Side-chain changes in a minibinder for a Flavobacterium lipocalin-like protein

The target is a lipocalin-like protein from Flavobacterium.

Target sequence: MNLTGNWQGFYEYGSGYDLPYFGQRVNIKASITDTNGSFTGEIEEDDSVFSTKLNATIKGFVEDGFISFIKQYQKYPIISDDYSSIITYEDKTLEIEYEGILDENNNSIYGNWYIMTENNDEIASQGIWLLTKI

Starting binder sequence: MPMTVWQLRREIEREAADIYDRYSPEQRRAVRGKVLLFAASKDPDELARILAYLRAFKANGGRALPDV

Predicted complex (target, then binder):
């Protein structure tokens, strides 16, 4: 199945988070372009718990129903001079690994996501995700 | 120092994504079995061999390598 198209679903905060994050879902919409199993895309996120809207990009691949991609939040400074608030995602290294499977019968992809510790030697936090093709 | 399972899986994901972006489906046939093995593996020795294979494939210009 080619993944090109529009998708909607959520990701959910799991281990590594305290309340109010743990167990909460963030609604997402994705636009994916798949060229022969190599894909890129954009995700719009709407975290209703904290009324936060974010955009991210993804790049990854699909092979025989296995899906792997990295989500990276777009960094842009909002200058705060006084305020000019600088919303800098904690870091420029905030990349989130997503892996999962393709369920063609339900036009869905789903699995787990992981954030690593700063030295990349273990998982700091993780959760689940699901996208269904619109 | 030995890499953890998670460090190895992260590196394999990056290398595989790069291969899928840069090489044709026919060239990628040479790494398909390693990618599928990666998907199911939690064995660090196996993952280290997969990572080495993907890196060698790229160093060899996207050409098949003997698979033992």

All structures and binding effects described here are computed predictions, and none has been measured.

Trial 1. The mutation is aspartate 21 to leucine, in the binder's first helix, where the aspartate lies against target Lys59 and forms a salt bridge with it. The variant is predicted to bind far more weakly than its parent, the starting design, and is dropped. It has no reliable placement on the target, so its contacts are unknown. Either the lost charge or the added hydrophobic bulk could be responsible.

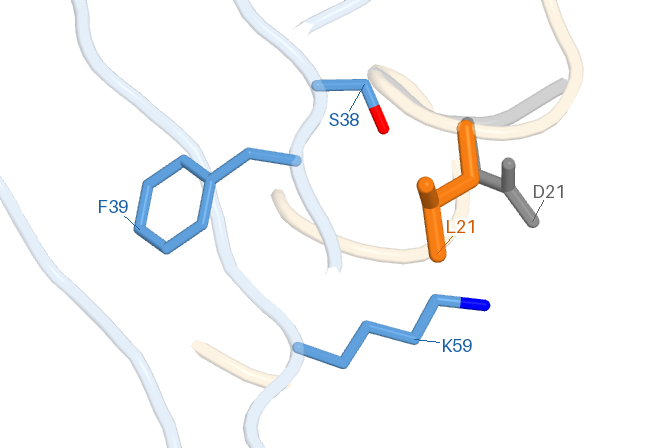
Aspartate 21 to leucine, overlaid on the parent's pose, with the old side chain gray, the new one orange, and target Ser38, Phe39 and Lys59 blue. Each close-up shows one of several predicted models, with close polar atoms joined by dashes; the text follows the consensus of the predictions, so the two can differ.

Trial 2. In the binder's second helix, arginine 32 to histidine replaces a side chain that forms salt bridges with target Glu63 and Asp64. Computed binding goes down sharply, and the parent stays. No dependable bound structure emerges, but histidine, being shorter and mostly uncharged, probably cannot pair with these acids as arginine does.

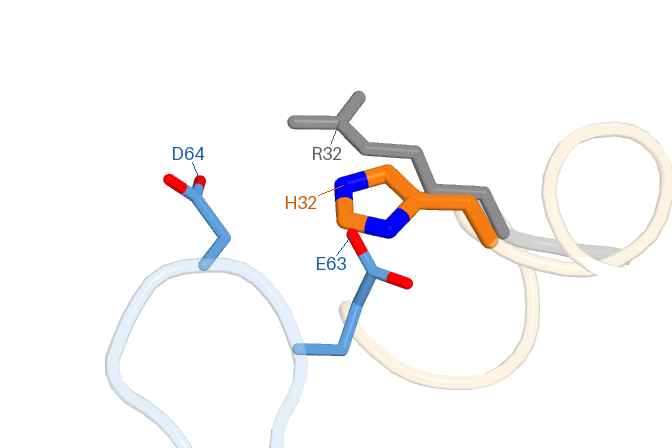
Arginine 32 to histidine, overlaid on the parent's pose beside target Glu63 and Asp64.

Trial 3. Arginine 9 to tyrosine changes a first-helix residue that makes a salt bridge with target Glu99. The predicted effect is strongly negative, so arginine remains. Where the variant would sit is uncertain. Tyrosine can donate a hydrogen bond, but it lacks the positive charge that this acidic part of the target seems to prefer.

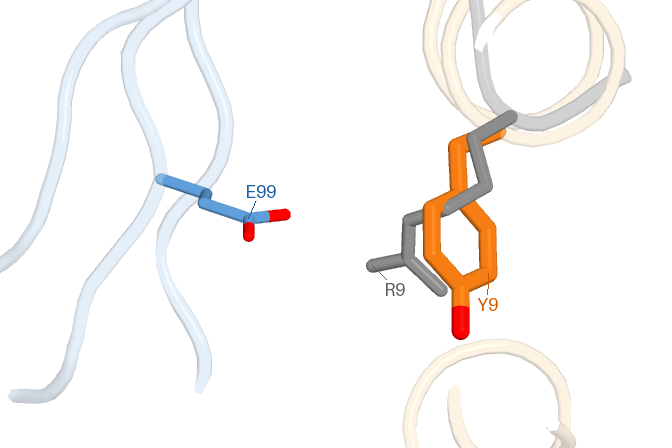
Arginine 9 to tyrosine, superimposed on the parent's pose near target Glu99.

Trial 4. Tyrosine 20 to aspartate alters a first-helix residue that rests on target Phe61 and Glu63 and hydrogen-bonds to the latter. The modelled interface deteriorates severely, and the mutation is discarded. With no trustworthy pose to inspect, the likely explanation comes from chemistry: aspartate removes the aromatic packing and brings a negative charge toward target Glu63.

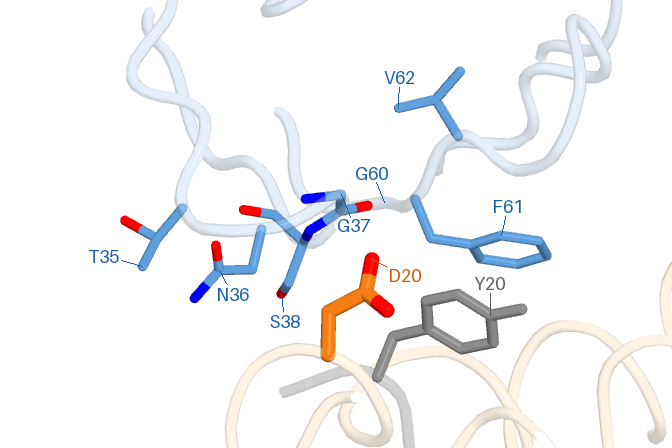
Tyrosine 20 to aspartate, overlaid on the parent's pose, with target residues including Asn36, Ser38, Phe61 and Val62.

Trial 5. Arginine 32 to tyrosine puts an aromatic ring in place of the binder's salt-bridge partner for target Glu63 and Asp64. This variant is predicted to bind much more weakly, leaving the parent unchanged. It cannot be placed with confidence. Since histidine and the longer tyrosine fare alike, the position probably depends on a positive charge with enough reach.

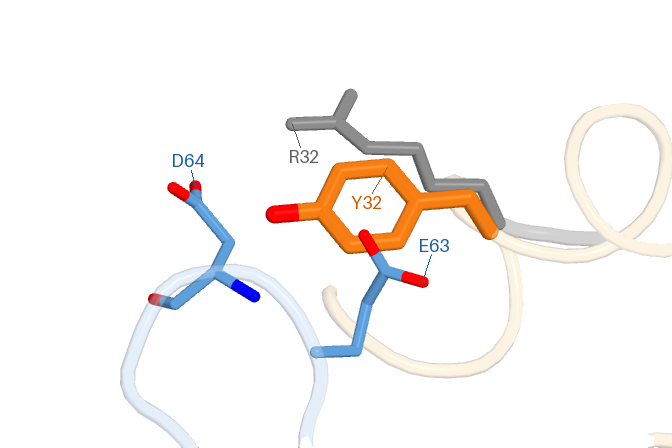
Arginine 32 to tyrosine, superimposed on the parent's pose next to target Glu63 and Asp64.

Trial 6. Aspartate 21 to glycine removes the binder side chain that pairs with target Lys59. Computed binding is about the same, and the parent is retained. Glycine only grazes target Ser38, so the salt bridge appears dispensable. This puts trial 1 in a different light: leucine's penalty more likely comes from a bulky, nonpolar group in polar surroundings than from the missing charge.

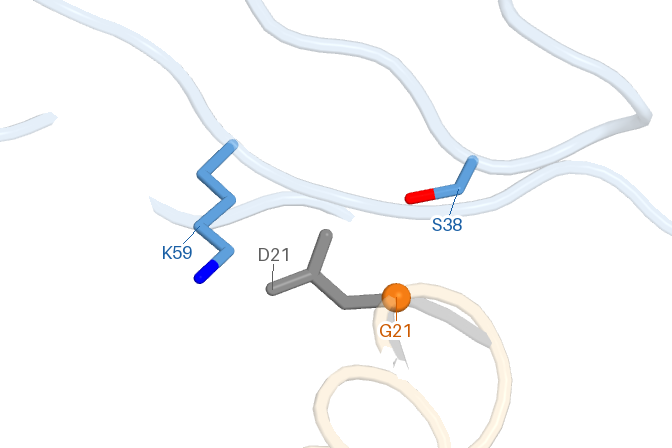
Aspartate 21 to glycine, with target Ser38 and Lys59.

Trial 7. The mutation is glutamate 13 to arginine, in the first helix. The glutamate touches target Ser68, hydrogen-bonds to it and to the backbone of Phe69, and sits close to the target's negatively charged Glu97. The modelled interface improves greatly, and this variant becomes the parent. Arg13 keeps a hydrogen bond to target Ser68, lies against Ile70 and Glu97, and forms salt bridges with Glu97 and Glu99. Turning repulsion into attraction probably more than repays the lost backbone hydrogen bond.

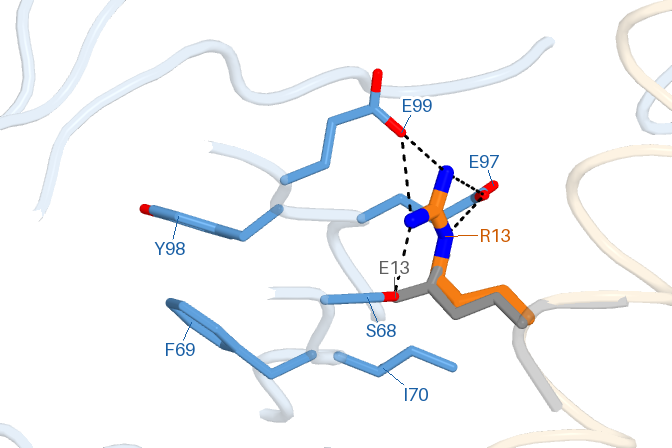
Glutamate 13 to arginine, with target Ser68, Phe69, Ile70, Glu97, Tyr98 and Glu99.

Trial 8. Methionine 1 to glycine and leucine 65 to valine are made together, in loops near opposite ends of the binder chain. Neither old residue has a persistent contact with the target. The predicted effect is positive, and both mutations are carried forward. The new residues make no lasting contact either, so the interface does not explain the gain, and neither mutation can be credited alone.

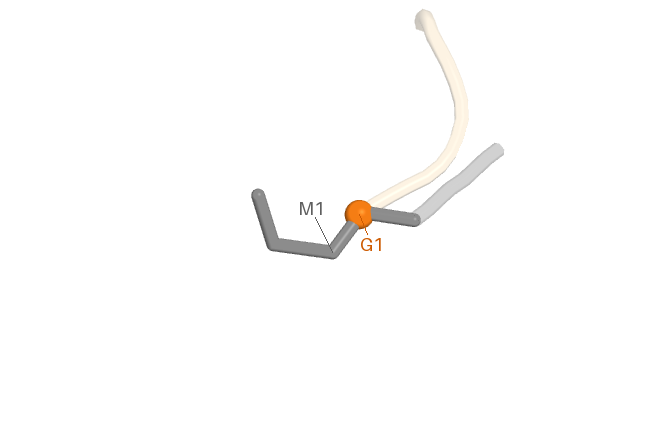
Methionine 1 to glycine, with no target residue near enough to draw.

Trial 9. Glutamine 7 to glutamate affects a first-helix residue that hydrogen-bonds to the backbone of target Asn119 and leans on Asn120 and Asp121 in the same loop. The predicted effect is neutral, and glutamine stays. Glu7 preserves the packing but loses the hydrogen bond, which suggests that this bond contributes little.

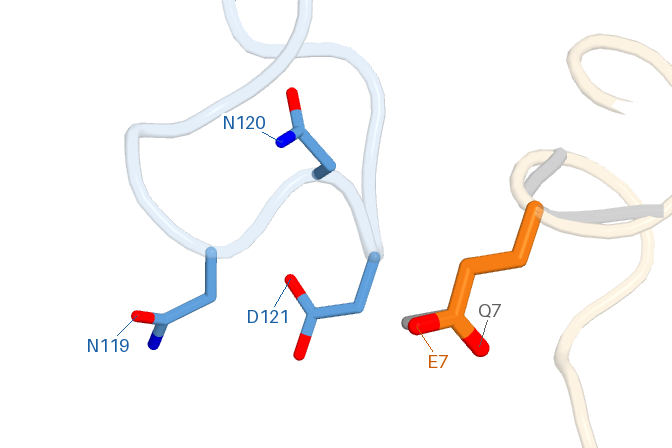
Glutamine 7 to glutamate, beside target Asn119, Asn120 and Asp121.

Trial 10. Glutamine 7 to serine shortens the same binder side chain, which reaches the target loop from Asn119 to Asp121. Computed binding hardly moves, so the parent stands. Ser7 just brushes target Asn120. Most of the packing has now gone along with the hydrogen bond, implying that the interface relies little on this position.

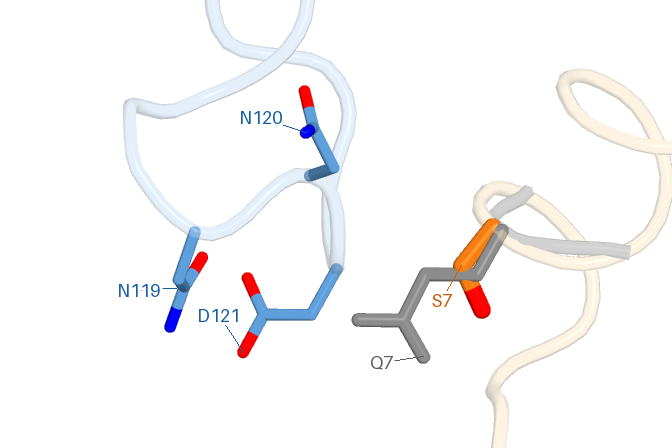
Glutamine 7 to serine, beside target Asn119, Asn120 and Asp121.

Trial 11. Alanine 16 to serine adds a hydroxyl to a first-helix residue that sits against target Phe61. The variant is predicted to bind about as tightly as the parent and is not adopted. Serine touches the same ring and is presumably small enough to fit where alanine does.

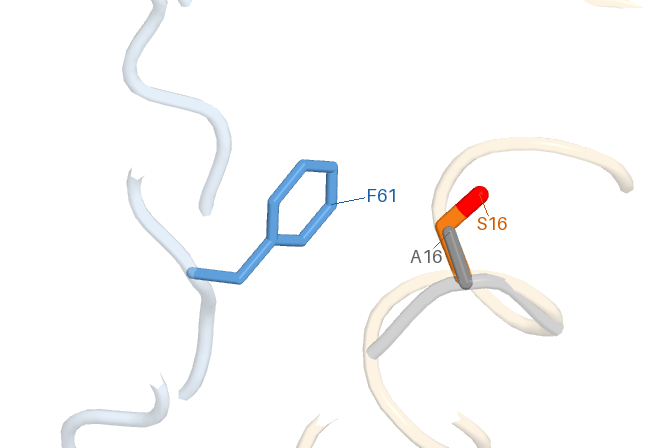
Alanine 16 to serine, with target Phe61.

Trial 12. Alanine 40 to valine enlarges a second-helix residue that has no consistent contact with the target. The modelled interface is essentially unchanged, and alanine is kept. Valine finds no steady partner either, so its extra nonpolar surface probably goes unused in binding.

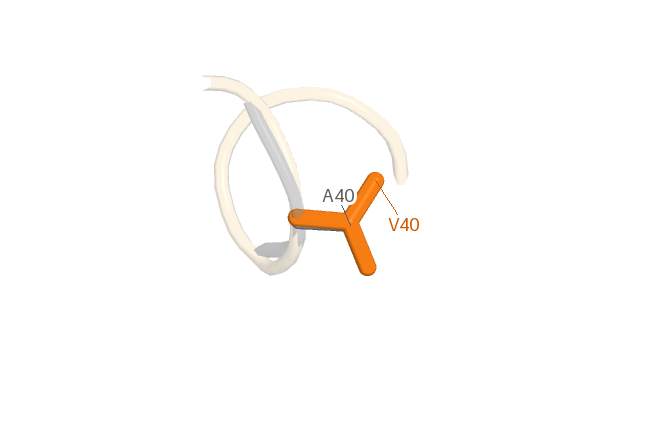
Alanine 40 to valine, with no target residue close enough to show.

Trial 13. Threonine 4 to asparagine falls in the binder's opening loop, where threonine touches target Asp121 and hydrogen-bonds to its backbone. Computed binding stays level, and the parent remains. Asparagine reproduces those interactions, probably because it too can donate a hydrogen bond. Elsewhere, binder Gln7 gains a hydrogen bond to the backbone of target Asn120, while binder Trp6 and Arg10 lose their packing against target Glu122 and Asn120, respectively.

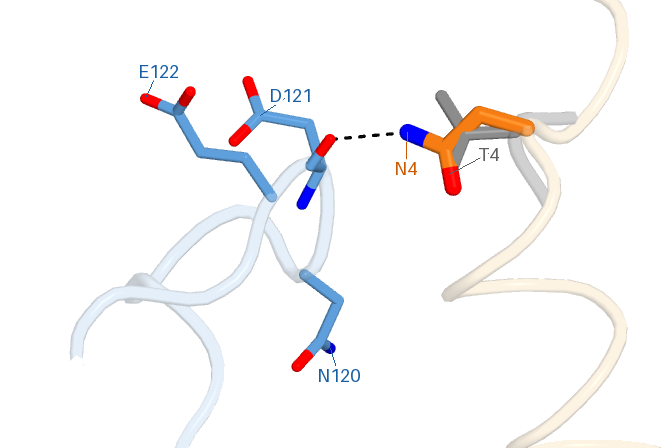
Threonine 4 to asparagine, with target Asn120, Asp121 and Glu122.

Trial 14. Alanine 16 to leucine puts a larger hydrophobic group where the binder's methyl meets target Phe61. The predicted effect is negative, and the mutation is set aside. Leucine still contacts the ring, but binder Arg32 no longer packs against target Asp64. The extra bulk gains no new partner and may shift how this parent sits on the target.

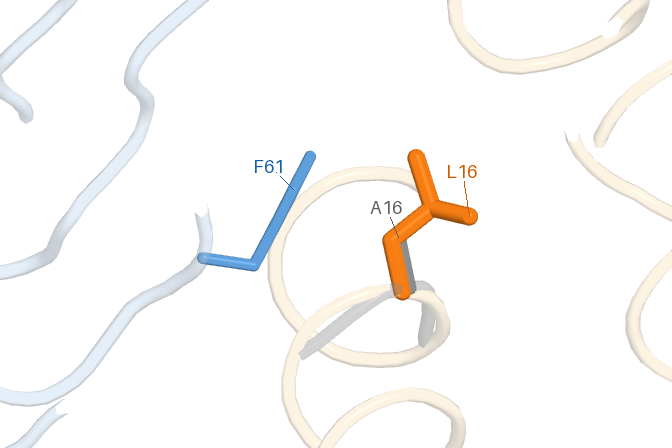
Alanine 16 to leucine, with target Phe61.

Trial 15. Alanine 17 to isoleucine changes the next residue of the first helix, which makes only glancing contact with target Phe61. This variant is predicted to bind more tightly and becomes the parent. Ile17 nestles against target Lys59, Gly60, Phe61, Phe69 and Ile70. Its branched side chain probably fills a largely nonpolar space over these strands that alanine leaves open.

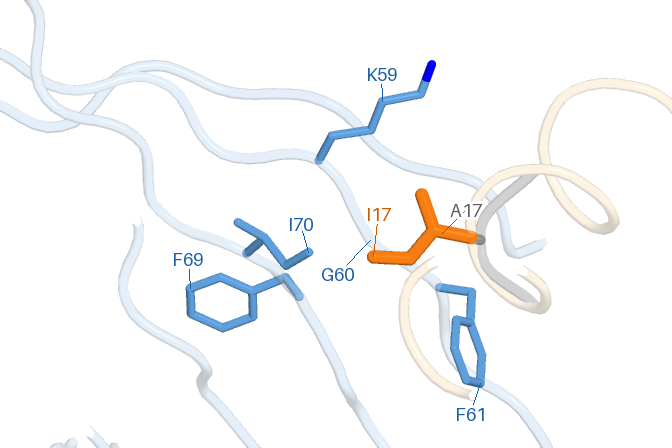
Alanine 17 to isoleucine, with target Lys59, Gly60, Phe61, Phe69 and Ile70.

Trial 16. Threonine 4 to serine trims a methyl from the binder residue that rests on target Asp121 and bonds to its backbone. There is no appreciable change in computed binding, so threonine stays. Serine keeps the hydrogen bond without the packing, suggesting that the packing matters little.

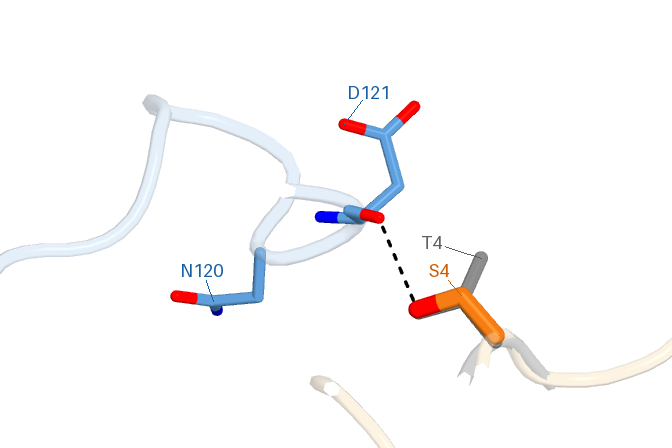
Threonine 4 to serine, with target Asn120 and Asp121.

Trial 17. Alanine 16 to leucine is now made in the parent carrying Ile17, where the alanine still touches target Phe61. The predicted effect is neutral, and the mutation is not kept. Leucine contacts the same ring, while target Glu63 gains a contact with binder Val35 and loses one with binder Leu36. The contrast with trial 14 suggests that Ile17 steadies the interface enough to accommodate a larger neighbour: a mutation's effect can depend on its parent.

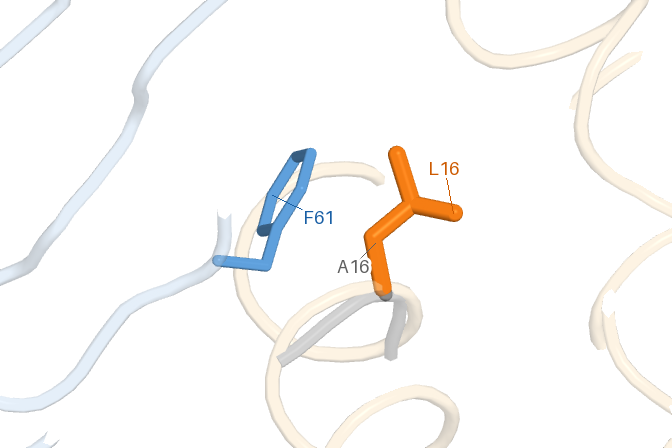
Alanine 16 to leucine, shown next to target Phe61.

The best design overall comes from trial 15 and is predicted to bind far more tightly than the start. It carries methionine 1 to glycine, glutamate 13 to arginine, alanine 17 to isoleucine and leucine 65 to valine.

Final binder sequence: GPMTVWQLRREIRREAIDIYDRYSPEQRRAVRGKVLLFAASKDPDELARILAYLRAFKANGGRAVPDV

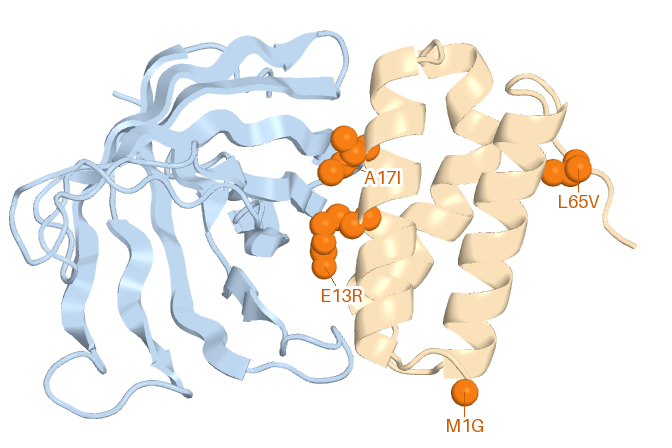
The whole final complex, with the target pale blue, the binder pale orange, and side chains that differ from the start as orange spheres.

The predictions favor a binder that meets this target's acidic patches with long, positively charged side chains. Binder Arg9, Arg10, Arg13 and Arg14 face the patch formed by target Glu95, Glu97 and Glu99, while binder Arg32 pairs with target Glu63 and Asp64. Mutations support arginine at positions 9, 13 and 32, whereas the case for 10 and 14 rests on modelled contacts alone.

Around target Phe61 and Ile70, the predictions favor nonpolar packing, supplied by a branched hydrophobic residue at binder position 17 and the ring of Tyr20. A small residue is the safer choice at binder position 16. Untested contacts extend this surface, with binder Val35, Phe38 and Ala39 on target Phe66, and binder Trp6 on target Met116 and Ile123. Binder positions 4 and 7 accept the polar alternatives tried, and position 21 can do without its salt bridge. The choices to avoid in the binder, by these predictions, are an acidic residue at 13 or 20, a neutral ring in place of arginine at 9 or 32, and a bulky hydrophobic side chain at 21.